The target is a DUF7344 domain-containing protein from Haladaptatus.

Target sequence: MSTKEGEETNSIDADNVPAGNAPTPTRTVSLSVSATLELLASRKRRMVLEFLREMPDDTATVAELAEHLRQSGDESTDGTCQNISMMLTHAHLPKLEDASVIEREGRTVQYRRSDRLDDWLLRVRAEETN

Starting nanobody binder, numbered sequentially along the chain: QVQLVESGGGPVEAGGSLRLSCAASGRTDGLQLLAWFRQAPGKEREFLSVLSWSTGSTSIADSVKGRFTMSRDPAKITVYLQMNGLKPEDTAVYYCAALHFSWYFRRANPSYYSDWGQGTQVTVSS

Backbone model:
């Protein structure tokens, strides 16, 4: 569990800085190596997470996620936002939800950050842009 | 395609407050983010805050967290930057910027924002 939001690293504060000590946000999830690799295996899931990380509060609507995927030129069944929304709703978002890396409320999706997932997302994207 | 008009700048004494407004008009469909940046003389544009138009969620840059807050009026397609505890180093031209849906962007990087206002000057005297 080496997470960069510092659950391990920043908990050196046995030192007594109570509530203000760079604490790990309650939204952070810890993922195993295997779970992280499984989530990252799908380009569509990577794009969803990358988009959410850039949105305020790591939050976006399903419609925004669908439009993001549509504009990327990523492979889709027929390229409409409605069809992409169905694929997100029934394939990709449930997998992220099952791993507790997102929360869904109505039409809103919020990323619950994981240090390993965040770090590895950046690394995978760097490899893809080569 | 989106016109952005900032207002509310001007001179203010150190420790004072200002509220900047940015009204968006024109083609506002597809508007994803509205952001505030500022640029002091001789410096690069600095990201201050961003708001998601669809959810109303905001993020504030660490450098001004606790002093600046961003909000919106959805009925007027207007965002605000409330600036408290102003300091002489806050003197800058403040810009509103809009980002439309894009497959890739960095919210704090001005190069991804396609529409910009003319800016409003904020001058903080000691």
């Amino acid at each position: 569990m080496s997470t960069k939001e510092g659950e391990e690293t920043n908990s050196i504060d046995a030192d007594n800085v109570p509530a203000g000590n760079a604490p790990t946000p309650t939204r952070t999830v810890s993922l195993s190596v295997s779970a992280t690799l499984e989530l990252l295996a799908s380009r569509k899931r990577r794009m969803v997470l990358e988009f959410l990380r850039e949105m305020p509060d790591d939050t976006a609507t399903v419609a925004e996620l669908a439009e993001h995927l549509r504009q990327s030129g990523d492979e889709s069944t027929d390229g409409t936002c409605q069809n992409i929304s169905m694929m997100l709703t029934h394939a990709h978002l449930p997998k992220l939800e099952d791993a507790s890396v997102i929360e869904r409320e109505g039409r809103t999706v919020q990323y619950r950050r994981s240090d390993r997932l965040d770090d590895w997302l950046l690394r995978v994207r760097a490899e893809e842009t080569n | 395609q989106v016109q952005l008009v900032e207002s509310g700048g001007g001179p203010v004494e150190a420790g004072g407050s200002l509220r900047l407004s940015c009204a968006a008009s024109g083609r506002t469909d597809g508007l994803q983010l509205l952001a505030w940046f500022r640029q002091a003389p001789g410096k690069e544009r600095e990201f201050l805050s961003v708001l998601s138009w669809s959810t109303g969620s905001t993020s504030i840059a660490d450098s001004v967290k606790g002093r600046f807050t961003m909000s919106r009026d959805p009925a007027k397609i207007t965002v605000y930057l409330q600036m408290n505890g102003l300091k002489p180093e806050d003197t800058a031209v403040y810009y509103c910027a809009a980002l439309h849906f894009s497959w890739y962007f960095r919210r704090a990087n001005p190069s991804y924002y396609s529409d910009w206002g003319q800016g409003t000057q904020v001058t903080v005297s000691s």

All structures and outcomes here were computed, and none was measured by experiment.

## Variant 1: T55S

The first substitution, T55S, removed a methyl group from a CDR2 residue that only grazed the target's strand residues T59 and T61. For the binder carrying T55S, association with the target was predicted to be strongly disfavored relative to the starting design.

The variant could not be placed on the target with confidence. Threonine's branched side chain may have helped shape the loop, but such faint contacts do not explain so large a loss. The starting design remained the current lead.

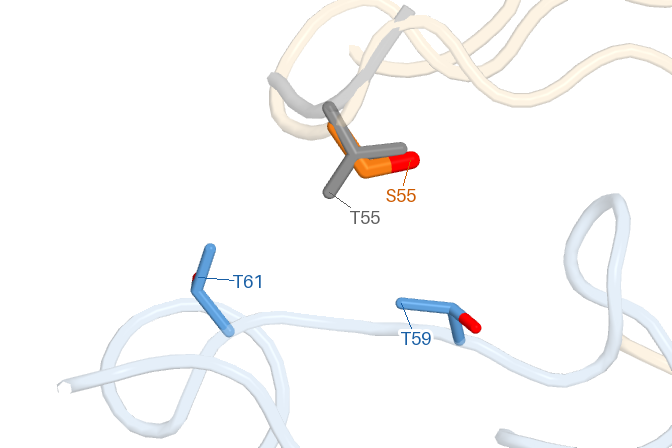
T55S, laid onto the earlier design's pose near target T59 and T61, with the old side chain gray, the new one orange and target residues blue. Here and below, any dashes link polar atoms that lie close in one sampled model; the text goes by what most predictions agree on, which may be fewer bonds.

## Variant 2: W103P

W103P changed a CDR3 tryptophan that packed against target Q71 and hydrogen-bonded through its backbone to target H68, both helical residues. If this substitution were made, the prediction ran, binding would probably be improved.

Proline kept the contact with Q71 but lost the hydrogen bond. Its ring restricts the backbone, so it may have steadied a useful loop shape, and the bulky indole was evidently dispensable. The W103P variant became the current lead.

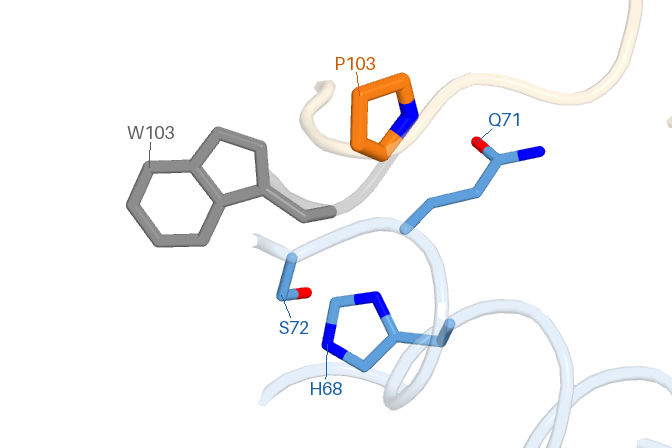
W103P beside target H68, Q71 and S72.

## Variant 3: P103R

Next came P103R, which exchanged that proline, resting on target Q71, for a long, positively charged residue. It was not expected to change binding appreciably.

Arginine restored the backbone hydrogen bond to target H68 and lay against target S72, while binder F105 gained contact with target M55. These interactions may have offset the loss of proline's rigidity. The current lead kept P103.

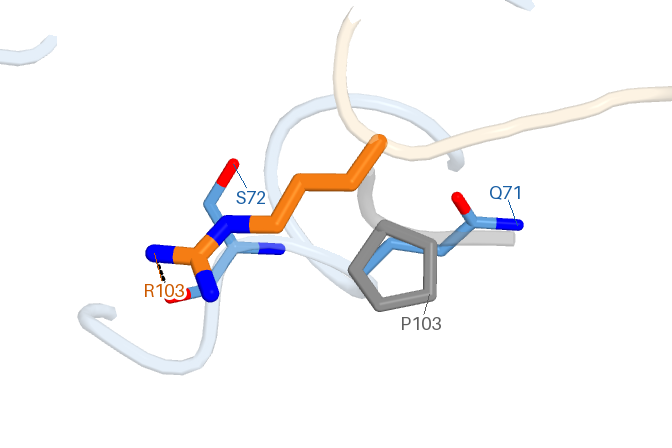
P103R beside target Q71 and S72.

## Variant 4: S59P

S59P replaced a CDR2 serine that hydrogen-bonded to the backbone of D57, in a loop of the target. Against the target, this variant was predicted to perform far worse than the current lead.

No reliable binding arrangement emerged. Proline has neither a hydroxyl nor a backbone NH to donate a hydrogen bond, and its ring may have distorted this stretch of the binder. S59 was retained.

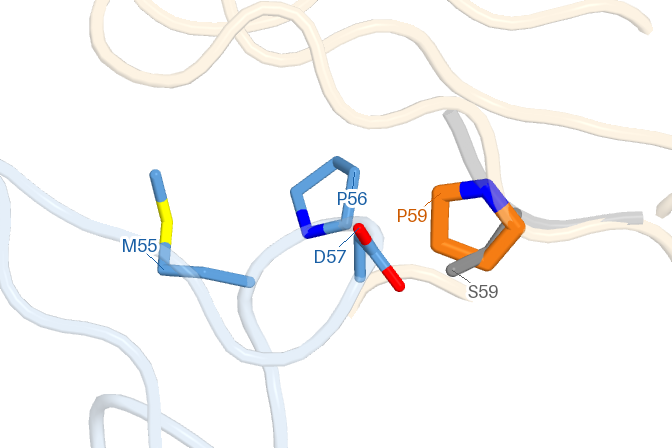
S59P, laid onto the earlier design's pose near target M55, P56 and D57.

## Variant 5: F101M

F101M altered a CDR3 phenylalanine that lay along the target helix bearing E64, E67, H68 and Q71. The modelled interaction between the target and this variant was essentially unaffected.

Methionine reached only E67 and H68, and the salt bridge from binder R106 to target E54 disappeared. A flexible hydrophobic chain apparently stood in for the ring, although the contacts do not show why these losses cost so little. The current lead kept F101.

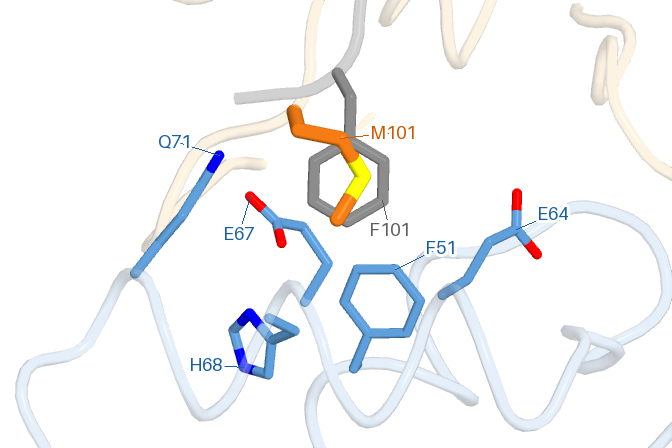
F101M among target F51, E64, E67, H68 and Q71.

## Variant 6: P103L

P103L put a branched hydrophobic residue in place of the CDR3 proline that touched target Q71. The computed verdict on the target was probable impairment, and a severe one.

The model found no convincing way to seat this binder. Size alone was an unlikely cause, since the larger tryptophan and arginine had both been accommodated. Leucine may have offered neither proline's restraint nor a polar group suited to these surroundings. P103 stayed.

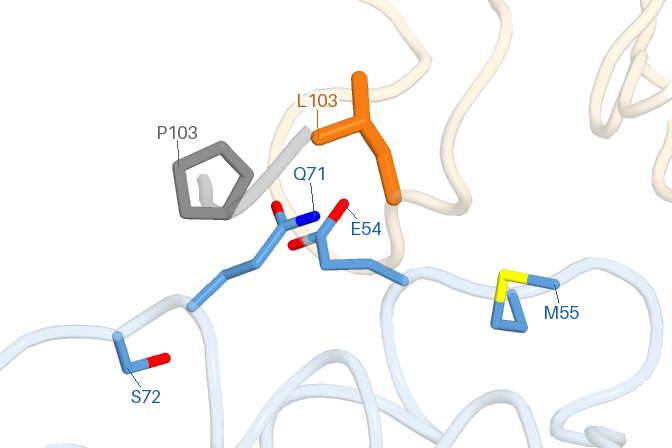
P103L, laid onto the earlier design's pose near target E54, M55, Q71 and S72.

## Variant 7: P103D/R107K

P103D/R107K changed two CDR3 residues. Binder P103 had touched target Q71, while binder R107 had packed against target E54, hydrogen-bonded to it through its own backbone, and also bonded to the backbone of target M55. For the binder carrying both substitutions, predicted association was disfavored relative to the current lead.

Aspartate rested on target S72. Lysine kept the E54 interactions, lost the bond to M55 and came near the like charge of target R113, while binder R106 gained packing against E54. Repulsion from R113 or an added negative charge near an acidic surface could have contributed, but the two substitutions could not be judged separately. The pair was dropped.

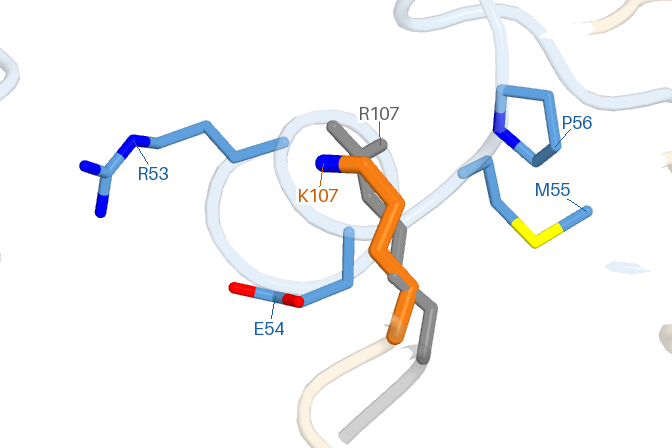
R107K, one of the two substitutions, beside target R53, E54, M55 and P56.

## Variant 8: R107T

R107T shortened and neutralized the same arginine, with its contacts to target E54 and the M55 backbone. Were this substitution made, binding would be expected to remain about the same.

Threonine preserved only the hydrogen bond from its backbone to E54. This suggested that the main chain did the useful work at binder position 107, with little need for arginine's length or charge. The current lead was unchanged.

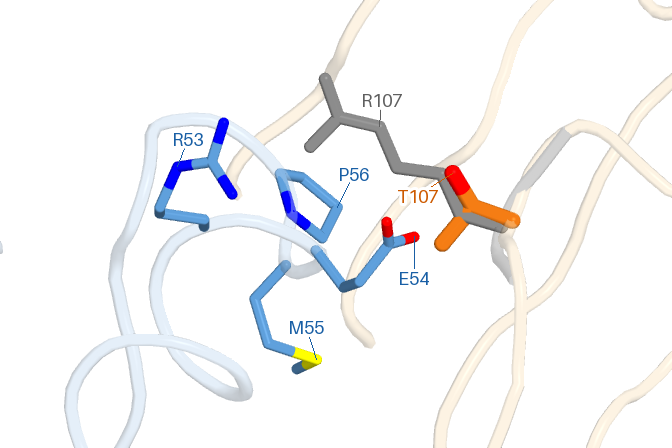
R107T beside target R53, E54, M55 and P56.

## Variant 9: V50Y/S54R

V50Y/S54R enlarged two CDR2 residues: V50, which sat against target P56, and S54, which hydrogen-bonded to target E64. Together they were predicted to hurt binding badly.

The complex could no longer be modelled with confidence. Arginine might seem a natural partner for glutamate, but a charge pair helps only if there is room for it. Either large side chain could have crowded the interface, and neither was tested alone. Both were discarded.

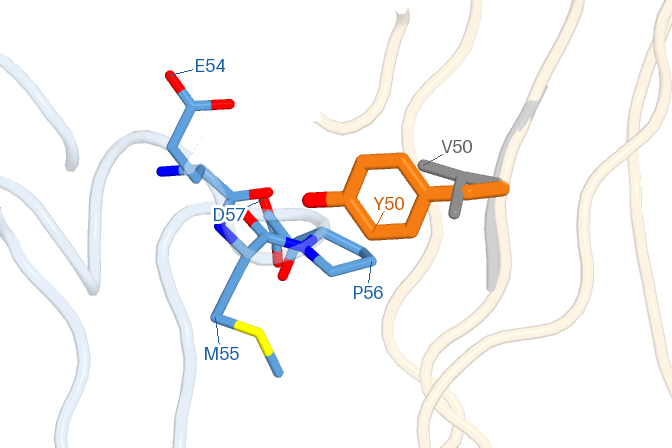
V50Y, one of the two substitutions, laid onto the earlier design's pose near target E54, M55, P56 and D57.

## Variant 10: L33F

L33F introduced an aromatic ring in CDR1, where leucine nestled against the target's loop residues M55 and P56. In the predictions, this variant performed far worse against the target than the current lead.

Its position on the target was left uncertain. Both residues are hydrophobic, so shape was the likelier problem: a broad, rigid ring may not have fitted the space that leucine occupied. L33 was kept.

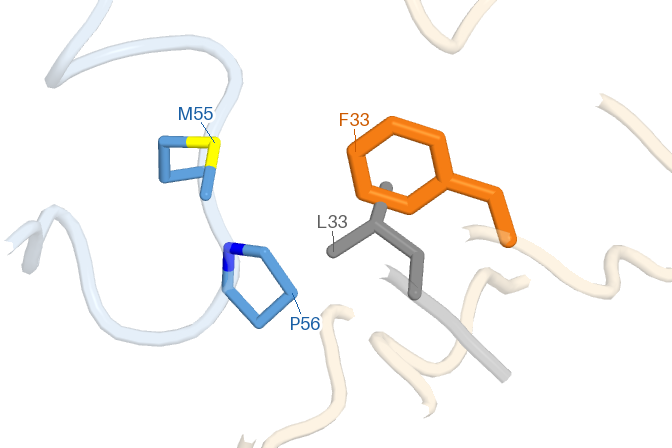
L33F beside target M55 and P56.

## Variant 11: S102Q/R107K

S102Q/R107K paired a change at CDR3 S102, which only brushed target Q71, with another replacement of the arginine that engaged target E54 and M55. The interaction between the target and this variant was predicted to benefit.

Glutamine still made only marginal contact with Q71, lysine kept just its backbone hydrogen bond to E54, and binder F105 gained packing against target M55. A subtle adjustment of CDR3 may have been responsible, though neither substitution could be credited alone. R107K had now appeared in both an unfavorable pair and a favorable one. Both substitutions joined W103P in the current lead.

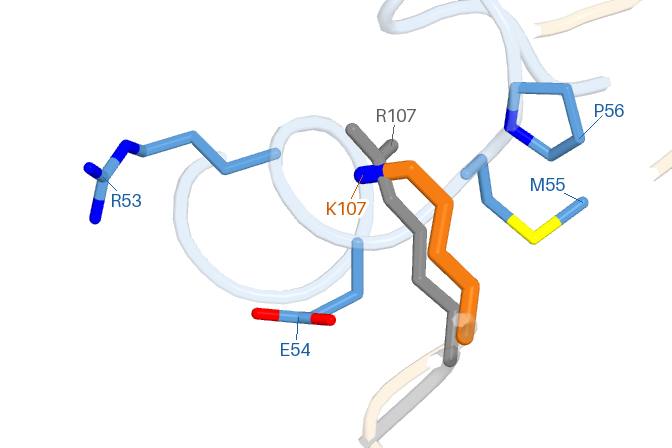
R107K, here paired with S102Q, beside target R53, E54, M55 and P56.

## Variant 12: Q102P

Q102P placed a second proline directly before binder P103, replacing the glutamine that skimmed target Q71. Its computed effect on binding to the target was a probable impairment.

The new proline hardly reached target H68 and Q71. Binder S57 gained contact with target D57, but binder Q32 left target M55, binder P103 left Q71, and binder S59 lost its bond to the D57 backbone. Changes across all three CDRs suggested that consecutive prolines had shifted how the binder sat. Q102 remained.

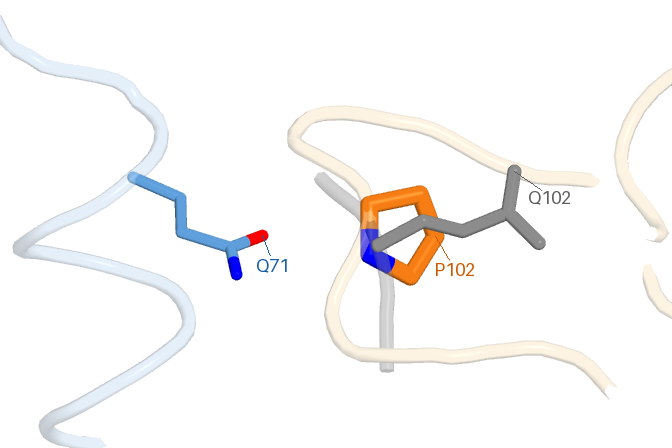
Q102P beside target Q71.

## Variant 13: Q32L

Q32L exchanged a polar CDR1 residue, which leaned on target M55, for a hydrophobic one of similar size. For the binder carrying Q32L, modelled association was favored over that of the current lead.

Leucine contacted target F51 and E64 as well as M55, although binder P103 lost its contact with target Q71. F51 and M55 offer a nonpolar patch, which leucine probably covered more favorably than an amide that prefers water. Q32L was carried forward.

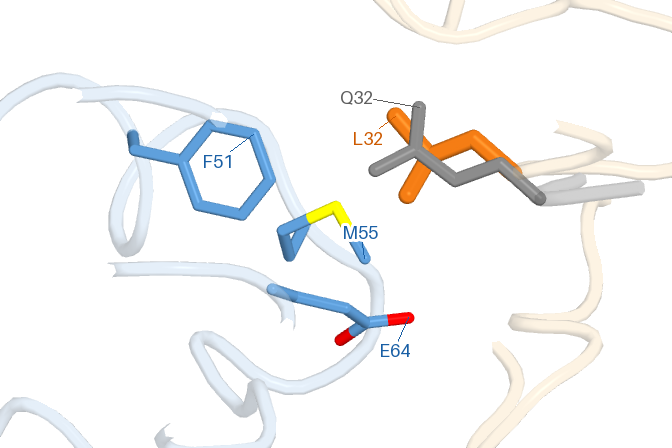
Q32L among target F51, M55 and E64.

## Variant 14: T55R

T55R put a long, charged side chain in place of the CDR2 threonine that just reached target T59 and T61. If this substitution were made, predicted binding would probably be improved.

Arginine packed against both target threonines. In CDR3, F101 gained contact with target Q71, P103 met target S72, and the Q102 backbone hydrogen-bonded to target H68. Meanwhile, binder L32 lost target E64, and binder L33 and V50 lost target P56. Arginine's reach probably bridged a gap that threonine and the smaller serine could not. Its charge may also have suited the acidic surroundings, though no salt bridge appeared. T55R entered the current lead.

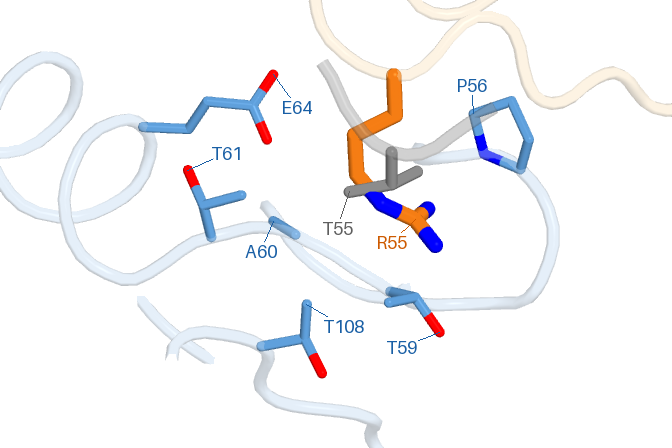
T55R near target P56, T59, A60, T61, E64 and T108.

## Variant 15: L32V

L32V trimmed the CDR1 leucine that covered target F51 and M55. It was predicted to make no real difference to binding.

Valine kept both contacts, and binder S54 gained packing against target E64. Nonpolar character seemed to matter more at binder position 32 than exact length. The current lead kept L32.

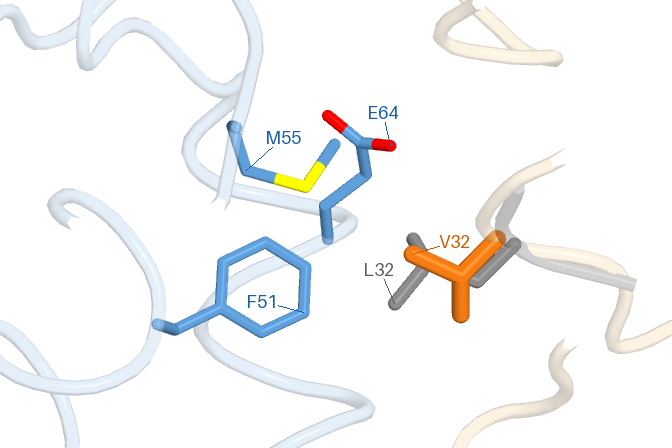
L32V among target F51, M55 and E64.

## What the predictions favor

The best design overall carried Q32L/T55R/S102Q/W103P/R107K. Its interface was modelled with confidence, and it was predicted to bind far better than the starting nanobody.

Final sequence: QVQLVESGGGPVEAGGSLRLSCAASGRTDGLLLLAWFRQAPGKEREFLSVLSWSRGSTSIADSVKGRFTMSRDPAKITVYLQMNGLKPEDTAVYYCAALHFQPYFRKANPSYYSDWGQGTQVTVSS

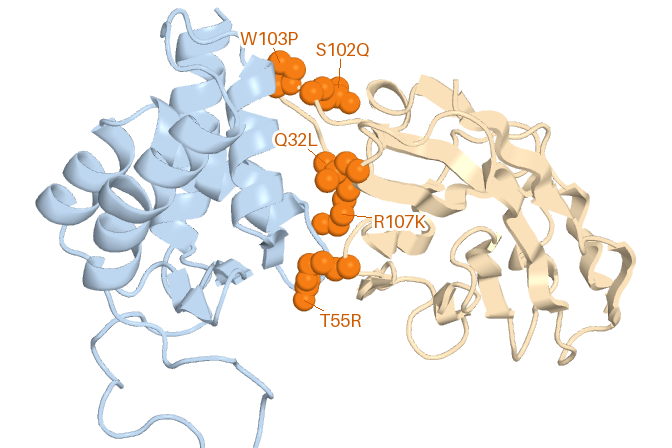
The whole final complex, with the target pale blue, the binder pale orange and the side chains that differ from the start as orange spheres.

The predictions favored nonpolar cover for target F51 and M55, supplied by binder L32, L33, F101 and F105. Leucine or valine served at binder position 32, and phenylalanine or methionine at 101, which also lay along the target's E64 to Q71 helix. At binder position 103, proline or arginine was preferred. In CDR2, a long arginine at 55 reached target T59 and T61, while small serines at 52 and 59 rested on target P56.

Polar contacts completed the modelled interface: binder S54 bonded to target E64, the Q102 backbone to target H68, and R106 formed a salt bridge with target E54. The backbone at binder position 107 also held E54, whether the side chain was arginine, lysine or threonine. Binder Y104, never varied, packed against target E50 and R125.

The predictions argued against phenylalanine at binder position 33, serine at 55, proline at 59 or 102, and leucine at 103. They also disfavored V50Y/S54R and P103D/R107K, but only as pairs.